Substitutions in a nanobody against a carboxypeptidase regulatory-like domain

The target is a carboxypeptidase regulatory-like domain-containing protein from a Planctomycetaceae bacterium.

Target sequence: MRRILNVTMLASGLLFLSLGCEPPSNAPELGEVTGVVTLDGEPLTDATVQFDPDSAIRSQGQTDKSGRYELLYQGKVKGAVLGRHIVMISKISEDSRYGHHEFLPERYWREPTLRREVKAGKNVINLELTSDPSPDSE

Starting nanobody, numbered sequentially rather than by an antibody scheme: QVQLVESGGGLVRPGGSLRLSCAASGSISSFPVLGWYRQAPGKQRELVARIIGETSTNYADSVKGRFTISRDNAKNAVYLQMNSLKPEDTAVYYCNAYNPFNSSDDYWGQGTQVTVSS

In silico complex, binder last:
């Protein structure tokens, strides 16, 4: 019984509620994902990048001042599950004391059209966003 | 803080139907991304259905055409209608509410058991 010590707390499912922590022995295979996000050719800072896979739990990261991001699975482990992902990018407006003022076009977060595949090993996935709807440049 | 509580699970024969409900303690209109996941014993938790915004839905291939996700913002609830159930659908089903604009707004319910057995 691998829960030799746990036990307790581990009447199973309850632990998942409190902190969402589970030993990584059940973790899926992940590919590391990094990249740069641009909007109209300029680095997009302070944005959330979400990779939401077809079959598993999402990974996400934040872009830094140069527009670079790195995905974390469940906030802890570098990477994302292998396979196809719906990619969402979201950013609150810089004057957003008004709350949920979305900075990006809805096609990047509300009706996401971006799809990317994560493969084993390291993946560099750049996301070149546009503020205007352009045909097929994404 | 939002708490999610699933209900409507149970034992059903193959070919039967169940409707899962997920009640939220706060406004789900603050969560653009809502979903249902499931986990069978010894397996990884997997996506079943996702709704983004009001109408953009996505389903796992294994449930497409049989399951329908919906949201009711006025009742602060998320639903999963499950038809034509198969033994392979046996799992604990979890509700998820996620706000991509605030990374700490990723909430899970406790789960409800669905068992499909003859």
């Amino acid at each position: 019984m691998r829960r030799i010590l746990n036990v307790t707390m581990l009447a199973s499912g309850l632990l998942f509620l409190s902190l969402g922590c589970e030993p990584p022995s059940n973790a899926p295979e992940l590919g590391e994902v990094t990249g740069v996000v641009t909007l109209d050719g300029e680095p997009l800072t302070d944005a959330t990048v979400q990779f939401d896979p077809d079959s598993a739990i999402r990974s996400q990261g934040q872009t830094d001042k140069s527009g670079r991001y790195e995905l974390l699975y469940q906030g802890k482990v570098k990477g994302a599950v292998l396979g196809r992902h719906i990619v969402m990018i979201s950013k609150i407006s810089e004057d957003s004391r008004y709350g949920h003022h979305e900075f990006l076009p809805e096609r990047y977060w509300r009706e996401p059209t971006l799809r990317r595949e994560v493969k084993a090993g390291k993946n560099v996935i750049n996301l070149e966003l546009t503020s205007d709807p352009s045909p097929d440049s994404e | 803080q939002v708490q999610l509580v699933e209900s409507g699970g149970g034992l059903v024969r193959p070919g039967g139907s169940l409707r899962l409900s997920c009640a939220a303690s706060g406004s789900i209109s603050s969560f653009p991304v809502l979903g249902w996941y499931r986990q069978a014993p010894g397996k990884q938790r997997e996506l079943v259905a996702r709704i983004i915004g009001e109408t953009s839905t996505n389903y796992a291939d294994s449930v497409k055409g049989r399951f329908t996700i919906s949201r009711d913002n006025a009742k602060n609830a998320v639903y999963l209608q499950m038809n034509s159930l198969k033994p392979e659908d046996t799992a604990v089903y979890y509700c998820n509410a996620y706000n991509p604009f605030n990374s700490s707004d990723d909430y899970w319910g406790q789960g409800t058991q669905v068992t499909v057995s003859s």

Every structure and every change in binding described here is a computed prediction, not a measurement.

1. The first variant combines V33I in CDR1 with I52F and S56D in CDR2. V33 and I52 rest on the target's M88, I52 also meets its R110 and P112, and S56 grazes R110. The variant is predicted to bind more weakly than the starting design and is discarded. I33 keeps M88, F52 trades R110 for target I86, and D56 has no steady partner. Framework L47 loses its backbone hydrogen bond to target S55, so the bulkier side chains may disturb the fit.

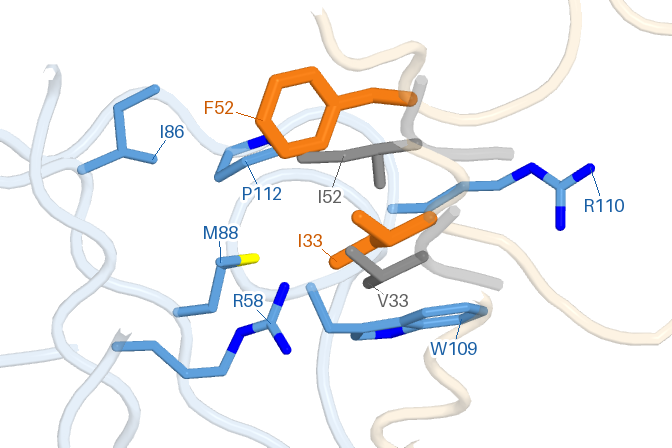
I52F and V33I near target I86, M88, R110 and P112, with old side chains gray, new ones orange and target residues blue. Each close-up shows one of several predicted models, with close polar atoms joined by dashes; the discussion ignores those that don't recur across predictions.

2. Next come R50D and I52L in CDR2 and D106W in CDR3. R50 forms a salt bridge with target D52, D106 forms one with target R58, and I52 lies against target M88. The predicted effect is strongly negative, and no reliable binding pose emerges. Placing an acid opposite D52 is a plausible cause, although the substitutions cannot be separated.

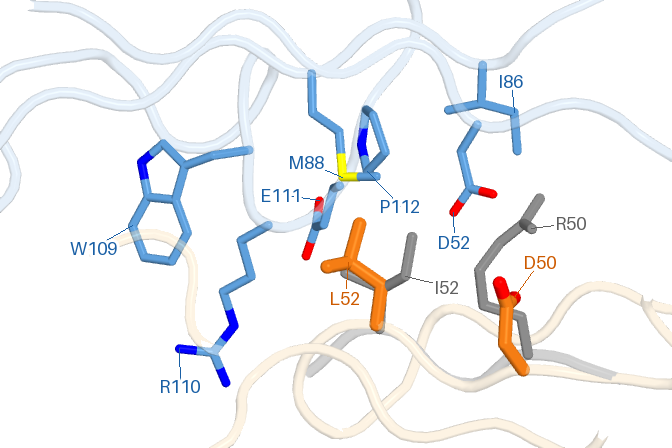
I52L and R50D, overlaid on the earlier pose, near target D52, I86 and M88.

3. N99D and S103G alter CDR3, where N99 has no steady contact and S103 brushes target Q60. The pair is predicted to destabilize the complex. D99 gains a hydrogen bond to target H100, while the binder's F101 gains H100 and loses target K91. These contacts do not explain the result.

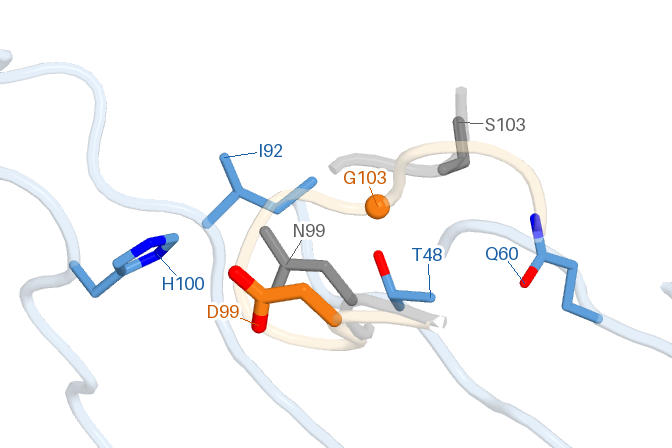
S103G and N99D near target Q60 and H100.

4. F101Y adds a hydroxyl to a CDR3 ring nestled among target S90, K91, I92, E102 and W109. The variant is predicted to bind far more weakly, with no dependable pose. The site may lack room for a longer aromatic side chain.

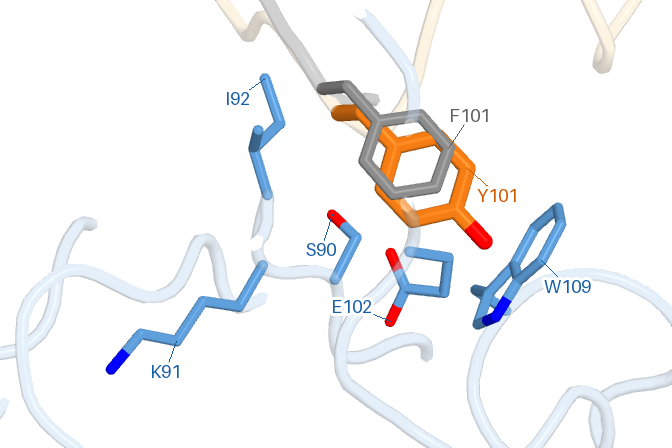
F101Y, overlaid on the earlier pose, among target S90, I92, E102 and W109.

5. Y98S replaces a CDR3 tyrosine that hydrogen-bonds to target Q50 and Q60 and lies against both and target R58. The predicted effect is strongly negative, and the nanobody cannot be placed with confidence. Serine keeps a hydroxyl but probably lacks the reach and broad surface that the ring provides.

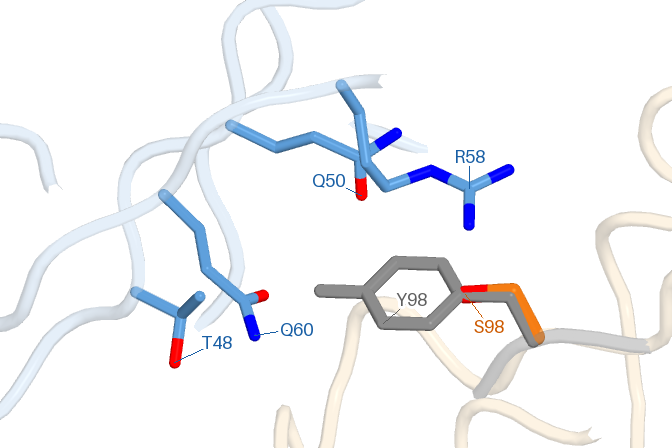
Y98S, overlaid on the earlier pose, near target Q50, R58 and Q60.

6. F101L and S104G come together in CDR3. F101 occupies the site around target I92, E102 and W109, whereas S104 has no steady partner. The variant is predicted to bind more tightly and becomes the best design so far. L101 keeps E102 and W109, and G104 grazes target Q50 and Q60. Elsewhere, the binder's P32 meets W109 and its R50 adds a salt bridge to target D54. A smaller side chain, a more flexible loop or both may ease the fit.

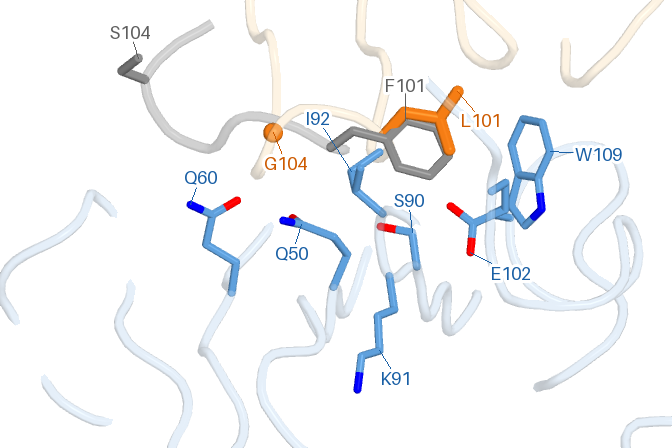
F101L and S104G near target Q50, Q60, E102 and W109.

7. R50S is paired with S103L. R50 forms salt bridges with target D52 and D54 and a hydrogen bond to the backbone of target P53, while S103 skims target T48, Q60 and Q62. The pair is predicted to destabilize the complex greatly, leaving no reliable pose. Loss of the positive charge is again a suspect, though leucine may also suit its polar surroundings poorly.

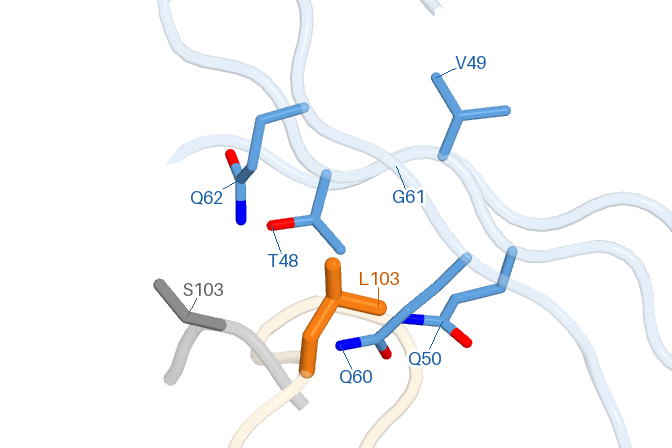
S103L, overlaid on the earlier pose, near target T48, Q60 and Q62.

8. D105P changes a CDR3 residue with no lasting target contact. This variant is predicted to bind much more weakly. P105 also lacks a partner, but the binder's N96 loses its hydrogen bond to target R58, and R50 loses its salt bridge to target D54. Proline restricts the backbone, so it may act indirectly by reshaping this version of the loop.

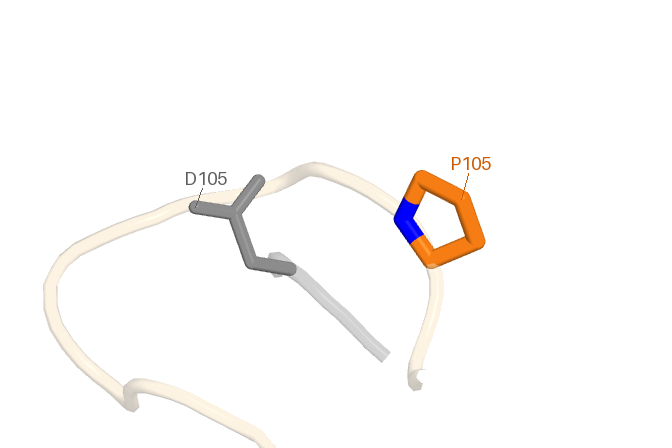
D105P, with the old binder overlaid on the new pose and no target residue near enough to draw.

9. This variant carries N58K in CDR2 with L101F and S103N. N58 lightly touches target D54 and I86, L101 rests on target E102 and W109, and S103 grazes target Q62. The predicted effect is strongly negative. K58 forms a salt bridge with D54 as the binder's R50 loses its own, F101 reaches target I92, and N103 hydrogen-bonds to Q62. The lysine may compete with R50, or the restored ring may strain the loop.

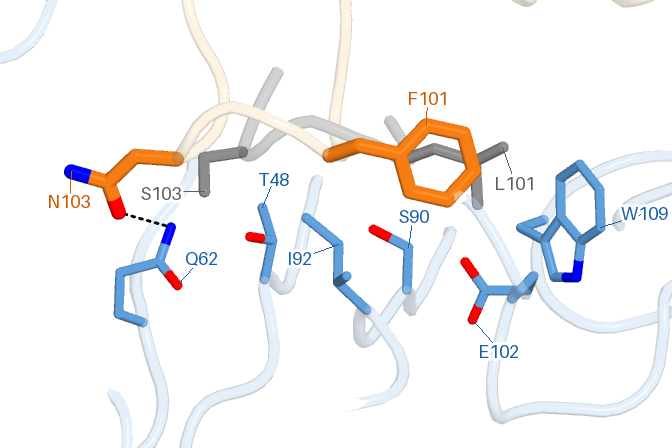
L101F and S103N near target Q62, I92, E102 and W109.

10. N58Y now accompanies L101F, again replacing residues that lie by target D54 and W109, respectively. Predicted binding is far weaker. Y58 hydrogen-bonds to the D54 backbone and F101 meets target I92 and E102, but backbone hydrogen bonds from binder L47 to target S55 and from binder P100 to target S90 disappear. Both returns to phenylalanine also alter position 58, so neither position can be blamed alone.

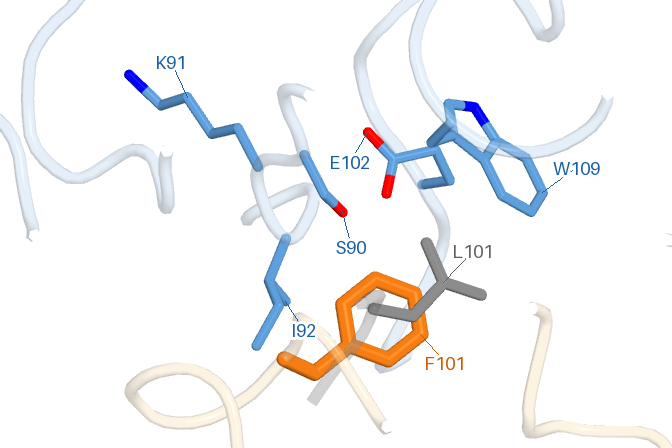
L101F near target S90, I92, E102 and W109.

11. L101H puts a small polar ring in place of the leucine lying against target E102 and W109. Predicted binding is essentially unchanged, and leucine stays. H101 keeps both neighbors, adds target I92 and hydrogen-bonds to E102. That bond may only repay the cost of removing water from the polar groups.

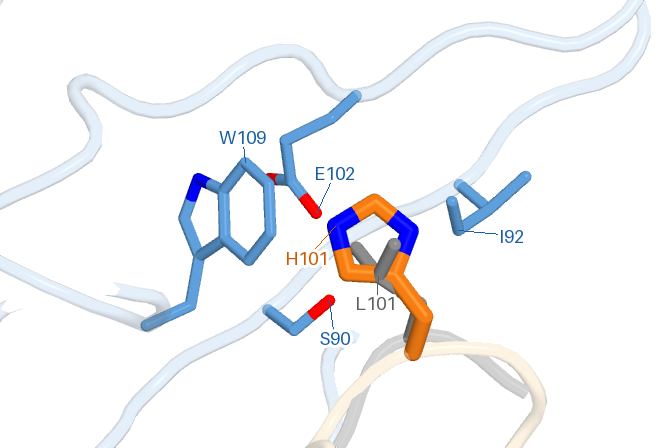
L101H near target I92, E102 and W109.

12. N99Y and L101P replace an asparagine with no steady partner and the same leucine beside target E102 and W109. The pair is predicted to stabilize the complex, and both are carried forward. Y99 makes no lasting contact and P101 retains only W109, so the contacts do not account for the gain. A more favorable loop shape is one possibility.

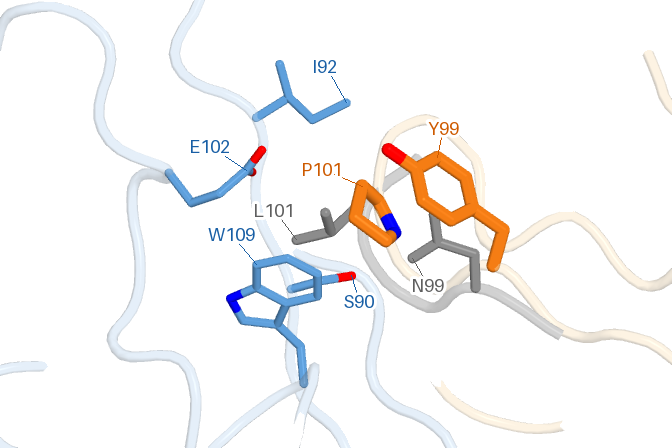
L101P and N99Y near target E102 and W109, with the old binder overlaid on the new pose.

13. F31E in CDR1 joins P101H and D105P. Of the old residues, only P101 steadily touches the target, at W109. The predicted effect is positive, making this the best design so far. The pose shifts: E31 and the binder's E54 form salt bridges with target R110, while H101 meets target I92 and bonds through its backbone to target T48. The new charge pairs may help, but no substitution is isolated. D105P, unfavorable alone in variant 8, is either tolerated or outweighed here.

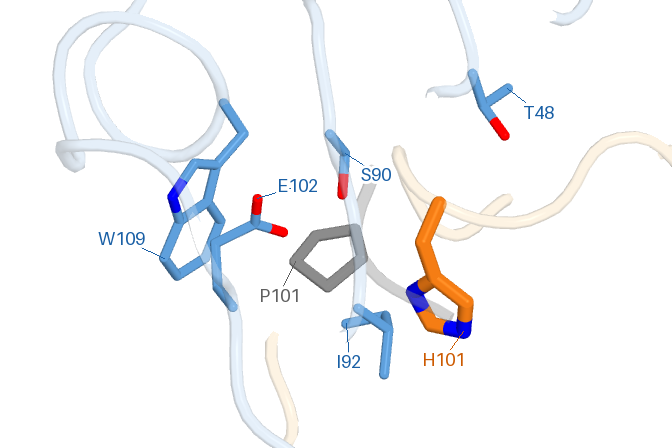
P101H near target T48, I92 and W109.

14. P32W replaces a CDR1 proline that now has no steady target contact. The variant is predicted to bind more tightly, and the substitution is kept. W32 has no steady contact either, but neighboring E31 settles against target W109, and the binder's H101 gains a hydrogen bond to target S90 while its S103 loses one to target Q60. The tryptophan probably acts by repositioning the loops.

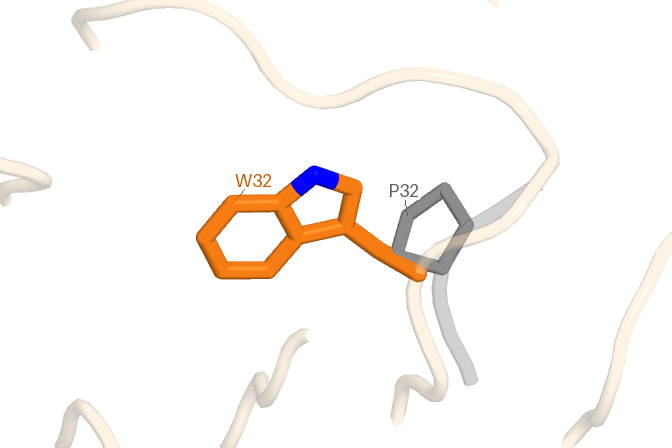
P32W, with no target residue near enough to draw.

15. I52E is combined with Y99G. I52 sits on target I86, M88 and P112, and Y99 grazes target Q50 and H100. The substitutions are predicted to destabilize the complex severely. Neither new residue holds a contact, the pose shifts, and the binder's R50 ends up near the like charge of target R58. A carboxylate probably suits the hydrophobic patch poorly, and glycine may loosen CDR3.

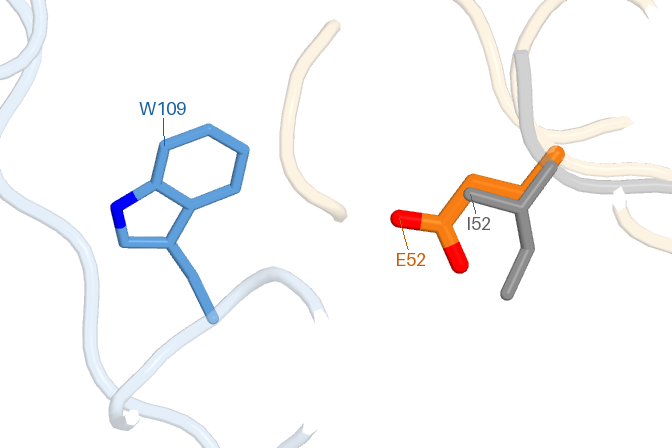
I52E near target W109, with the old binder overlaid on the new pose.

16. E31Q, R50D and N58D are introduced together. E31 hydrogen-bonds to target H100 and leans on target W109, R50 pairs with target D52, and N58 rests on target I86. The predicted effect is strongly negative, with no trustworthy pose. As in variants 2 and 7, position 50 loses its positive charge, which suggests a shared cause without proving it.

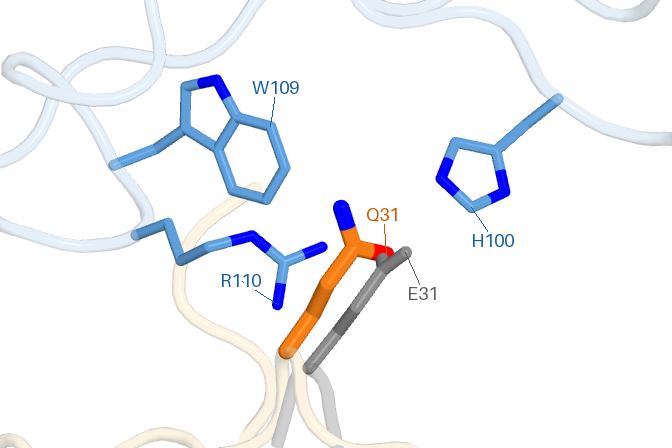
E31Q, overlaid on the earlier pose, near target H100, W109 and R110.

17. E31R and D106S replace the glutamate beside target H100 and W109 and the aspartate paired with target R58. The predicted effect is about neutral, and neither is kept. R31 only brushes W109, while S106 hydrogen-bonds to R58. That bond may stand in for the salt bridge, unless the substitutions offset each other.

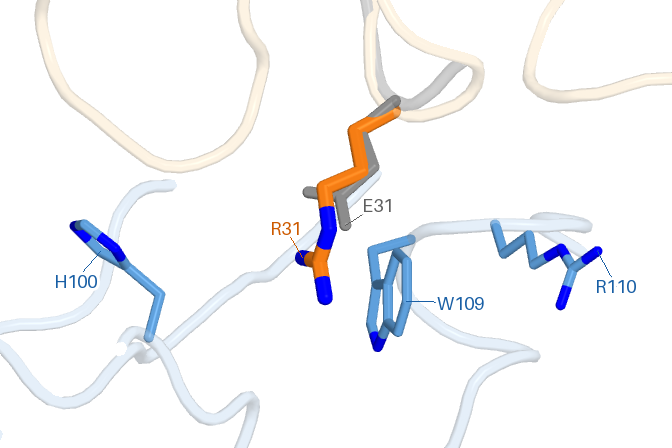
E31R near target H100, W109 and R110.

18. R50K comes with N102I in CDR3. R50 pairs with target D52 and bonds to the backbone of target P53, while the N102 backbone bonds to target Q50. The variant is predicted to bind about as tightly as the best design so far, which stays in place. K50 preserves the salt bridge, I102 preserves the backbone bond, and the binder's E54 and S56 gain hydrogen bonds to target E111. Charge appears to matter more at position 50 than arginine's particular shape.

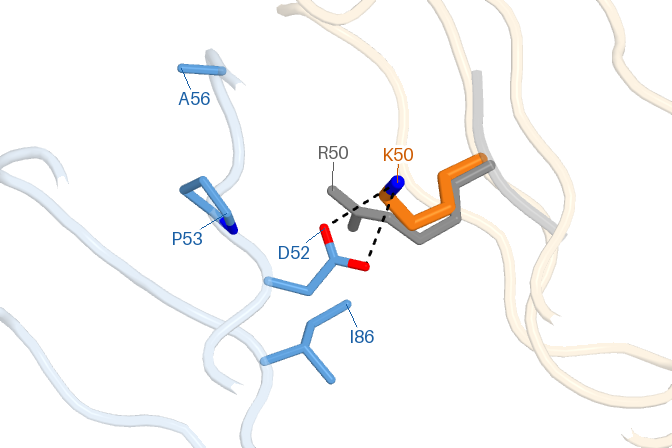
R50K near target D52 and P53.

The best design overall is variant 14, which is predicted to bind far more tightly than the start and has a confidently modeled interface. It carries F31E, P32W, N99Y, F101H, S104G and D105P.

Final sequence: QVQLVESGGGLVRPGGSLRLSCAASGSISSEWVLGWYRQAPGKQRELVARIIGETSTNYADSVKGRFTISRDNAKNAVYLQMNSLKPEDTAVYYCNAYYPHNSGPDYWGQGTQVTVSS

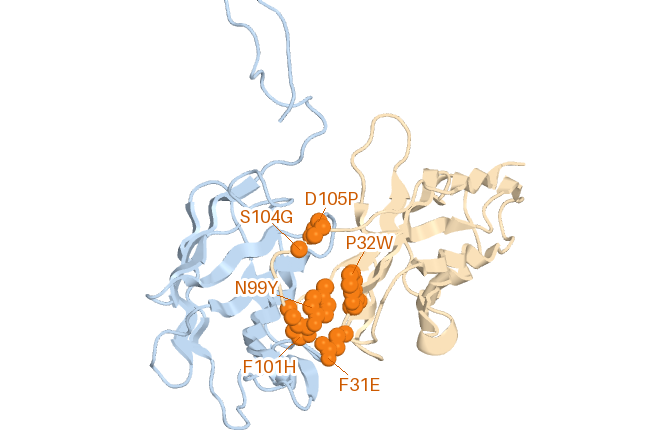
The final complex, with the target pale blue, the binder pale orange and side chains that differ from the start as orange spheres.

Against this target, the predictions favor a positive side chain at binder position 50, facing target D52, and tyrosine at 98, lying across target Q50 and R58. They also favor keeping valine at 33 and isoleucine at 52 on the hydrophobic patch around target M88, although these positions change only in combinations. The framework contributes too, with Q44 at target N26, L47 at target S55, and Y37 and W108 on target I57.

In CDR3, the favored designs have leucine, proline or histidine at 101 beside target W109, glycine at 104, and a polar partner for target R58 at 106. In CDR1, tryptophan at 32 improves predicted binding without a steady contact of its own. The predictions argue against removing the positive charge at 50, shrinking 98 to serine or placing tyrosine at 101. Less certainly, they disfavor an acid or an aromatic ring at 52, and a return to phenylalanine at 101 alongside a larger residue at 58.